A lysine stands at one edge of a sheet in ribonuclease H, an enzyme that cleaves the RNA strand of RNA–DNA hybrids. Beside it lies a surface of glycines, aromatic rings and acidic side chains, against which a 65-residue, three-helix minibinder was placed. All structures and binding outcomes described here came from computation, and none was measured.

Target sequence: MDKVEIFADGACKGNPGTGGWGALLVADGKEKELFGGERNTTNNRMELKAVIEALTALTRPCEVIVFTDSQYVQKGISEWIHGWKARGWKTAAREPVKNVDLWQALDAAQERHKIEWRWVKGIPATSATNAPTSSPIAASPR

Starting binder sequence: MSEFEKFFESLDEEGKKMLEKILSLAEELIEAIKSGDKEKAKALYAIIRAKMVIFLGVIKMQKNQ

This is the structural model for those sequences.
Amino acid sequence: MDKVEIFADGACKGNPGTGGWGALLVADGKEKELFGGERNTTNNRMELKAVIEALTALTRPCEVIVFTDSQYVQKGISEWIHGWKARGWKTAAREPVKNVDLWQALDAAQERHKIEWRWVKGIPATSATNAPTSSPIAASPR
Amino acid sequence: MSEFEKFFESLDEEGKKMLEKILSLAEELIEAIKSGDKEKAKALYAIIRAKMVIFLGVIKMQKNQ
Repeated sequence: MDKVEIFADGACKGNPGTGGWGALLVADGKEKELFGGERNTTNNRMELKAVIEALTALTRPCEVIVFTDSQYVQKGISEWIHGWKARGWKTAAREPVKNVDLWQALDAAQERHKIEWRWVKGIPATSATNAPTSSPIAASPR
Repeated sequence: MSEFEKFFESLDEEGKKMLEKILSLAEELIEAIKSGDKEKAKALYAIIRAKMVIFLGVIKMQKNQ
């Protein structure tokens, strides 16, 4: 039925700095490009924004495959969000979740759709065995 | 200022990092093509397109008030 592929990315020149986000939505052989820019932002915020804006552009519930190379989005969706929601959007150390405004928006947007996440690695290591356990950060995000 | 001059002058260290990321993904795309991995190649191609749009857009924003 309504099946959509979303390819999303965000980046910032400087961190913080001038950033941008972009998404390519592909459905039934048709493409739609979305993009935006923001001064005084961060890489992580732009990576979240890209996915949020792409999902929000869908006018009805869809089956969605979301592709991103963002390790921040990957860790949040795969590991952190469950604990955050259980703790009322606090980290394990009971600190406020960074970028909580965007994480809450993303959580709400993903609840409207059936989402499969596909993590695209862009690191120097080969694609074989790039498991999440190779993350440079082992603790909860701050 | 020409579009090329805006591009050239924006290649400070942070701009180079953005471009280097795109080039790294392009290398992965070539490898996926050589190995016949069409699904990985499709995903890499689409992400590279998004990154190019972002890179060029950010450069424009820095040169415009």

In the starting model, the binder's third helix lay across the target's strands, running from E5 and F7, over G20 and G22, to R39. Binder residues from several segments converged on the lysine, K13. Each variant was built from the best design so far, called the reference, and compared with it. Substitutions always refer to the binder.

R49H/I54H gave much weaker predicted binding. The binder's R49 had formed salt bridges with the target's E31 and E33, while I54 had covered target residues D9 to A11 and G20 to G22. Histidine is shorter than arginine and usually neutral, and it is more polar than isoleucine, so either substitution could have done harm. The variant could not be placed reliably on the target, leaving its contacts unknown.

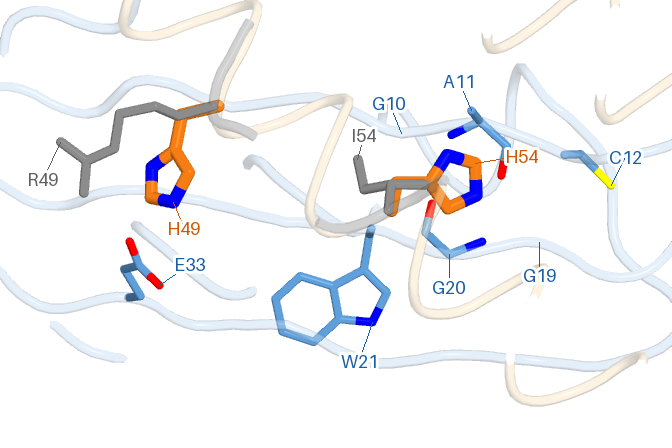
R49H/I54H laid onto the reference pose near target G10, A11, G20, W21 and E33, with old side chains gray, new ones orange and target residues blue. Each close-up shows one of several predicted models, with close polar atoms joined by dashes; only those that persist from model to model count as bonds in the text.

With Q65E, predicted affinity was essentially unchanged. The binder's terminal glutamine had only grazed the target's R39, whereas glutamate rested against it and formed a salt bridge. An exposed ion pair at a mobile chain end may repay little more than the cost of displacing water. The starting design remained the reference.

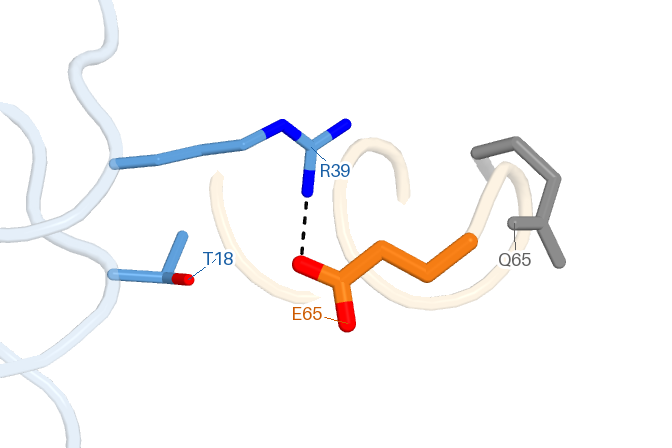
Q65E beside target T18 and R39.

E14D/K42H/M61D made predicted binding much weaker. In the reference, the binder's E14 lay against the target's K13 and hydrogen-bonded to the backbone of G14, and K42 paired with target E5. Binder M61 covered target T18, G37 and E38 and made a backbone hydrogen bond to R39. No dependable pose emerged for the variant. Shortened reach, loss of a positive charge and an acid placed near target E38 were all plausible causes.

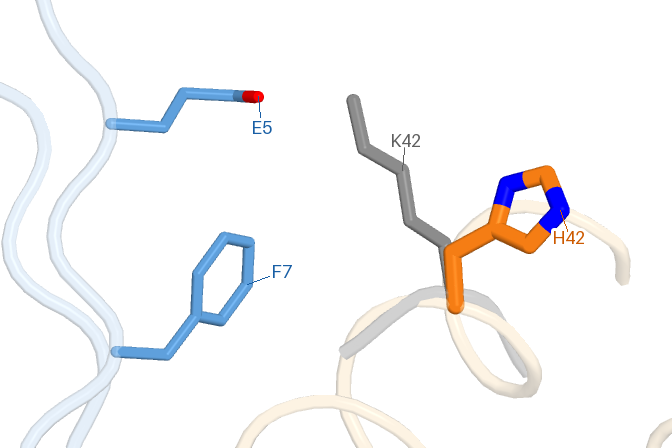
K42H laid onto the reference pose near target E5 and F7.

Predicted affinity was far lower for E14M/E28D/K51M, whose position on the target was also uncertain. Methionine could reproduce neither the hydrogen bond from binder E14 to target G14 nor the salt bridges from binder K51 to target D9 and D69. The binder's E28 had only skimmed the target loop from K121 to I123, so the lost polar interactions seemed the likelier explanation.

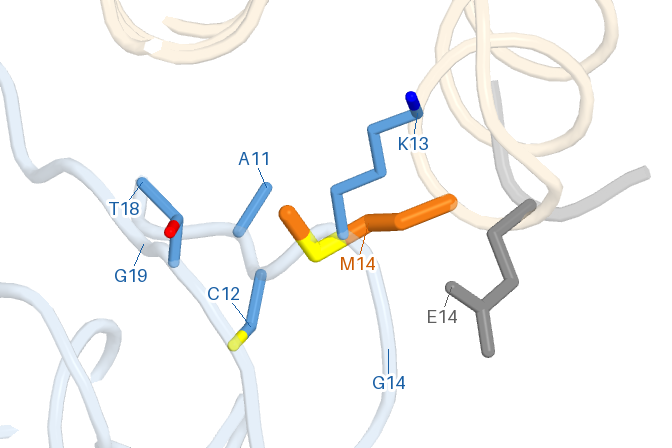
E14M laid onto the reference pose near target K13, G14 and T18.

D12Y/V58Q lowered predicted affinity. The binder's D12 had formed a salt bridge with the target's K13, and V58 had nestled against K13, T18 and G19. The variant removed a complementary charge and put a polar amide at a nonpolar contact. Either might have been costly, but no trustworthy pose was available to show how.

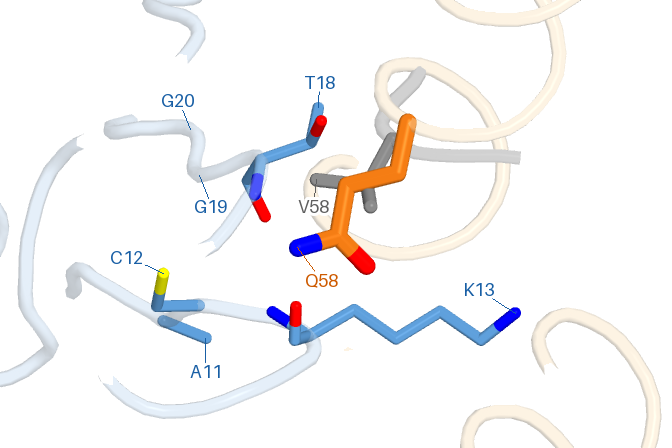
V58Q laid onto the reference pose near target K13, T18 and G19.

For K16R/M18Q/A43Q, predicted binding was weaker. Binder position 16 had no lasting contact with the target as either residue. Glutamine at 18 touched target A11 where methionine had touched K13, and binder E14 lost its packing against target G14. Glutamine at 43 met the same target rings as alanine, F7 and F67. Looser packing around the lysine, or an amide beside aromatic rings, could have accounted for the decline.

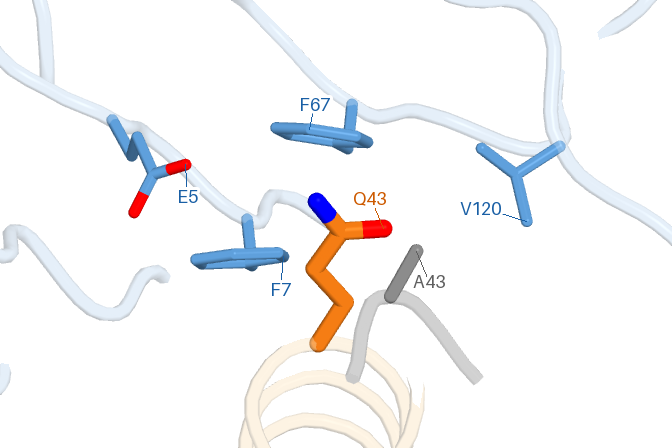
A43Q near target E5, F7, F67 and V120.

V53L/V58I raised predicted affinity and became the reference. Valine at 53 had touched the target's F35, and the longer leucine also reached G22 and E33. Isoleucine at 58 stayed against target K13 and G19 but no longer met T18. Elsewhere, binder L56 gained contact with target F35, I47 moved from target F7 to V120, and A43 and E14 lost contact with target F67 and G14, respectively. Slightly larger hydrophobic side chains probably filled the shallow surface better, although their separate contributions were not resolved.

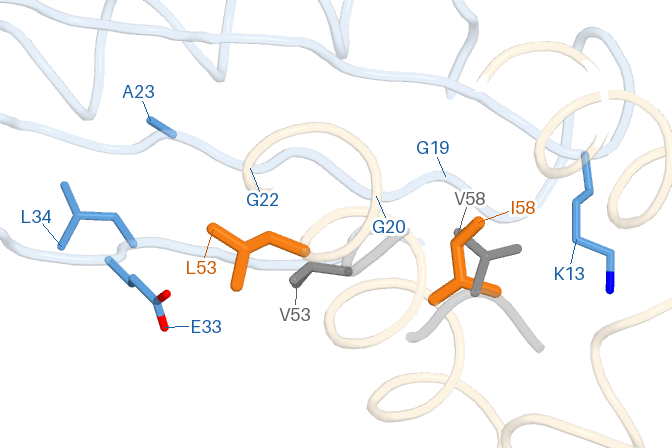
V53L/V58I against target K13, G19, G22 and E33.

Predicted binding weakened with A43R/L56F. Arginine at 43 lay against the target's F7 and F67, but brought its positive charge near target R118. Phenylalanine at 56 failed to hold the contact that leucine had made with target F35, and binder L53 lost touch with target G22. New contacts from binder M18 and I54 apparently did not offset the likely repulsion and poorer fit.

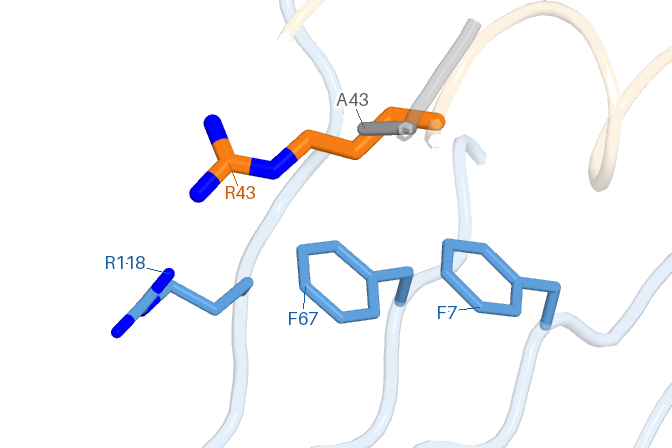
A43R near target F7, F67 and R118.

A46G gave much higher predicted affinity and was carried forward. Alanine had pressed against the target's F7, whereas glycine made only glancing contact with F7 and L24. Meanwhile, binder K42 gained packing against target E5, and both A43 and I47 engaged target F67. Glycine usually destabilizes a helix, but here the removal of one methyl group probably let the helix settle more comfortably over the F7 ring. Because the substitution was made alone, the gain could be assigned to it.

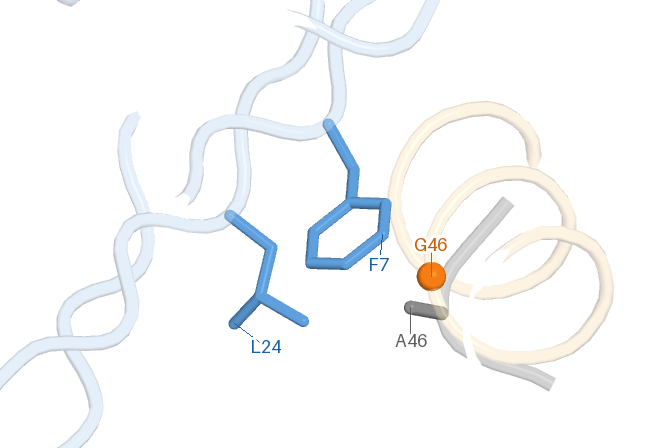
A46G beside target F7 and L24.

With I33R/I54V/Q62E, predicted binding was stronger, and this variant became the reference. Binder position 33 stayed clear of the target. Valine at 54 kept isoleucine's contacts with target D9, G10, A11, G20 and W21 using a smaller side chain. Glutamine at 62 had by now only brushed target K13, and glutamate formed a salt bridge with it, although binder S10 lost its backbone hydrogen bond to that lysine. The new ion pair was a plausible source of the gain, but it was not tested alone.

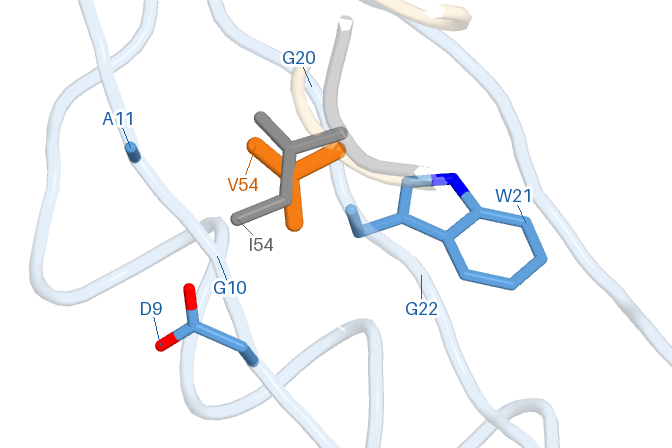
I54V over target D9, G10, A11, G20 and W21.

E28I/R49K/K51Y resulted in lower predicted affinity. Isoleucine at 28 gave up glutamate's contact with target I123. Lysine at 49 preserved the salt bridges to target E31 and E33. Tyrosine at 51 lay against target D9 and A11 but could not form salt bridges with D9 and D69, a role that passed to binder K21. Binder L53 also lost contact with target A23. As with K51M, removal of this lysine accompanied a decline, suggesting that its charge was well placed.

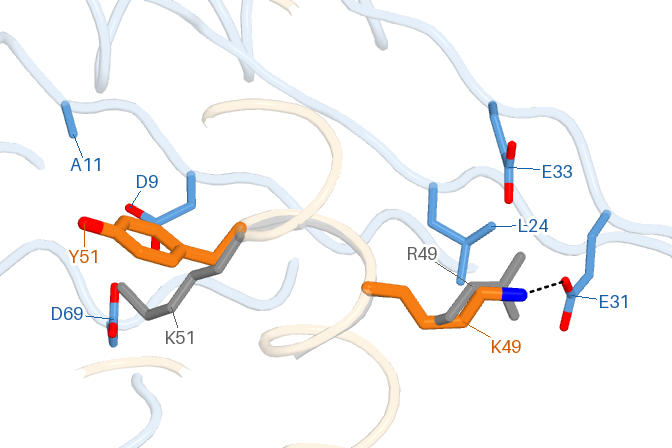
R49K/K51Y near target D9, E31, E33 and D69.

Predicted binding was weaker for L25I/G46N. Binder position 25 lost its faint contact with target I123. Asparagine at 46 filled the space beside target F7 and L24, while binder K42 lost its packing against target E5 and I47 its contact with target T68. Although two residues changed, the result agreed with the idea that a side chain at 46 hindered the seating of the helix.

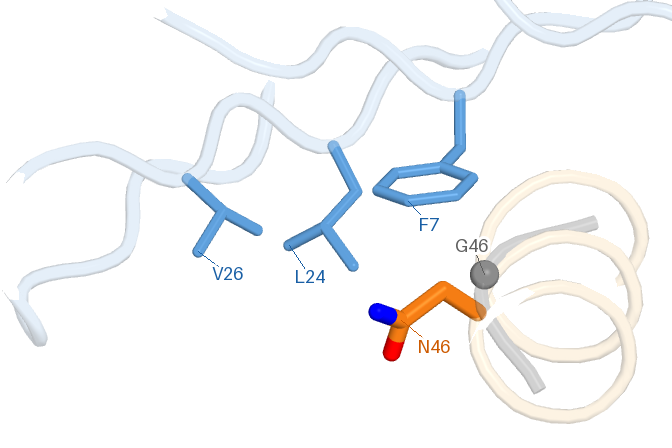
G46N beside target F7, L24 and V26.

D12E/E39R/K42T reduced predicted affinity. Glutamate at 12 kept aspartate's charge but not its salt bridge to target K13. Arginine at 39 replaced a salt bridge to target R118 with a pairing of two positive charges. Threonine at 42, short and neutral, scarcely reached target E5, which lysine had bridged. Each substitution thus removed an ion pair, and any of them could have contributed.

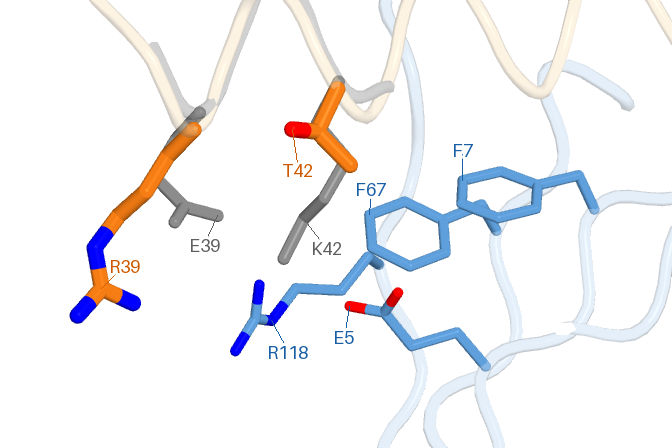
E39R/K42T near target E5, F7, F67 and R118.

K21R/E28Y/A50R produced far weaker predicted binding. Arginine at 21 lost a marginal contact with target I123, and tyrosine at 28 met target A125 in place of I123. Alanine at 50 had sat against target A8, and arginine crowded in against both A8 and F7. Binder K42 lost its salt bridge to target E5, and A43 parted from target F67. The bulky, charged residue at 50 may have levered this end of the helix away from the sheet.

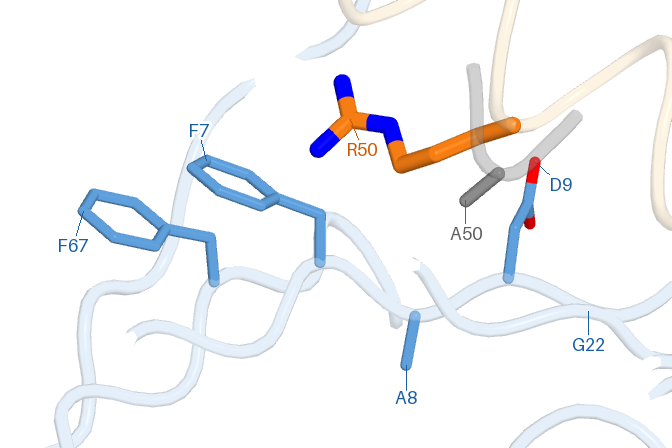
A50R near target F7, A8, D9 and F67.

For E14Q/A43L/E62R, predicted affinity was lower. Glutamine at 14 still lay against target K13 but offered no negative charge, and arginine at 62 exchanged a salt bridge with K13 for probable repulsion. Leucine at 43 reached target V120 as well as F67, while binder I47 lost target F67 and T68. Binder Y45 gained a hydrogen bond to target E31. The less acidic surroundings of K13 offered a reasonable explanation, though leucine might also have displaced its neighbor.

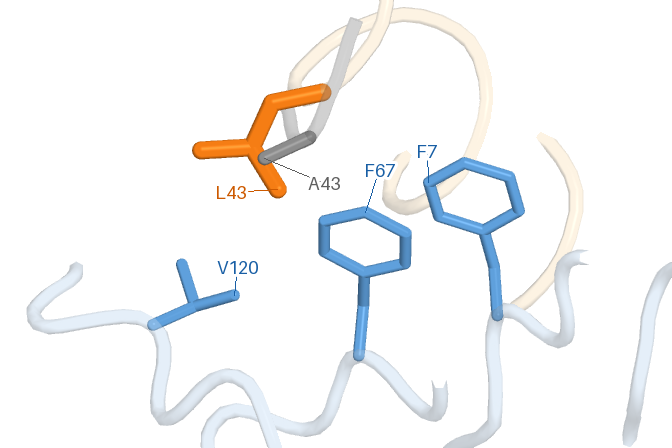
A43L against target F7, F67 and V120.

F8Y/A43I left predicted binding about the same. Neither aromatic residue at binder position 8 made a persistent contact with the target. Isoleucine at 43 added target V120 to alanine's contact with F67, and binder A50 reached target F7, but I47 lost target T68. The packing appeared to have been redistributed with no net benefit, and the reference was kept.

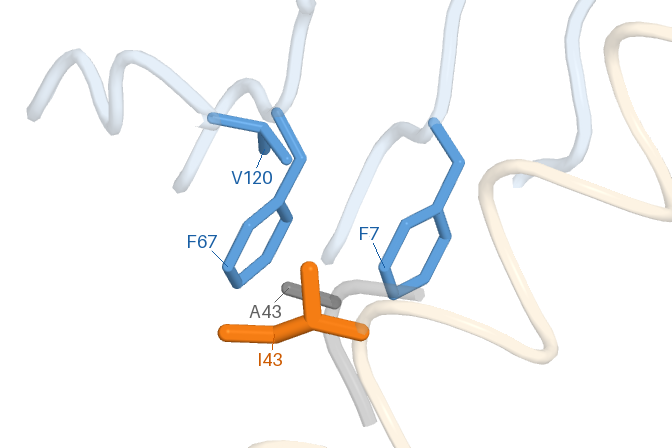
A43I against target F7, F67 and V120.

Predicted affinity fell with M18K/L53K/M61I. Lysine at 18 lay against target A11 and added a positive charge in the region of K13, with which binder D12 and E14 both lost contact. Lysine at 53 formed a salt bridge with target E33 and still touched F35, but abandoned leucine's contacts with G22 and A23. Isoleucine at 61 retained methionine's contacts. The new ion pair seemed poor compensation for the losses around target K13 and over the sheet.

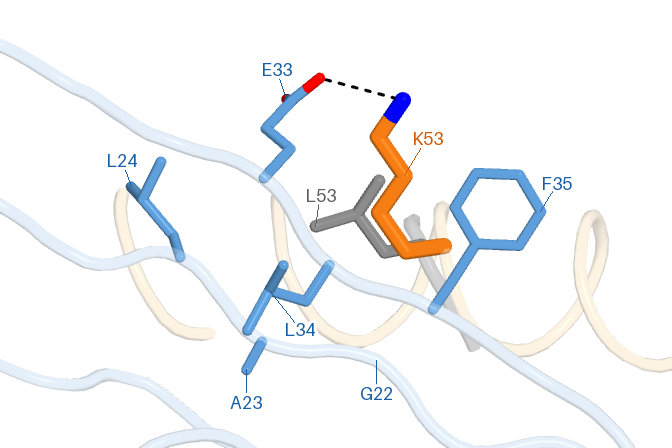
L53K near target G22, A23, E33 and F35.

A43I alone made no appreciable difference to predicted affinity. Isoleucine again touched both F67 and V120 of the target, and binder A50 reached target F7, while K42 lost its packing against target E5. Position 43 therefore had room for a branched hydrophobic residue but gained nothing evident from it. Alanine was retained.

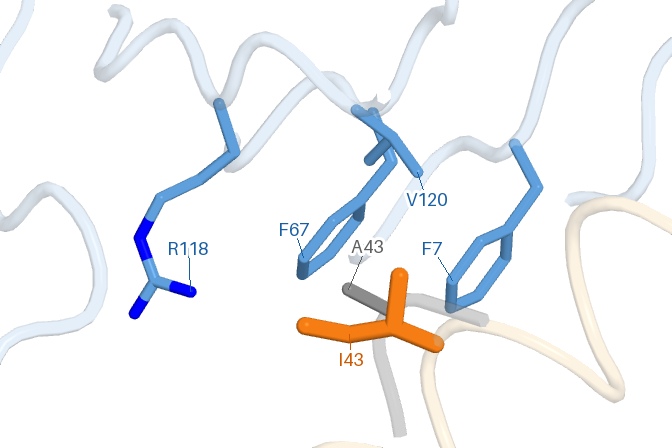
A43I near target F7, F67, R118 and V120.

The best design overall carried I33R, A46G, V53L, I54V, V58I and Q62E. Its predicted binding was much stronger than that of the starting design, and its interface was modelled with confidence.

Final binder sequence: MSEFEKFFESLDEEGKKMLEKILSLAEELIEARKSGDKEKAKALYGIIRAKMLVFLGIIKMEKNQ

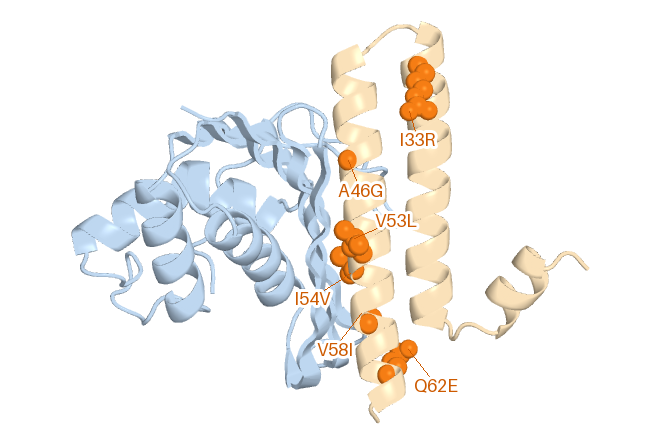
The whole final complex, with the target pale blue, the binder pale orange and the side chains that differ from the start shown as orange spheres.

For this target, the predictions favored a helix lying close to the sheet, with small residues where the approach was tightest: glycine at binder position 46 beside target F7, and alanine at 50 against target A8. Aliphatic residues carried the rest of the central interface, with binder I47 against target F67, T68 and V120, L53 and L56 around target F35, V54 over target G10 and G20, and I58 beside target K13. Binder M61 covered target T18 and G37 to R39, and position 43 accepted alanine or isoleucine. Only A46G was shown to help in isolation, so the other preferences rested largely on combined substitutions and modelled contacts.

Around this core, the predictions favored complementary charges: binder D12 and E62 for target K13, E39 for target R118, K42 for target E5, R49 for target E31 and E33, and K51 for target D9 and D69. They argued against positive charges near target K13 or R118, added bulk at binder positions 46 and 50, and polar replacements at 53, 54 and 58. An extra salt bridge at the binder's terminus brought no predicted gain, and one bought at the expense of central packing accompanied weaker predicted binding.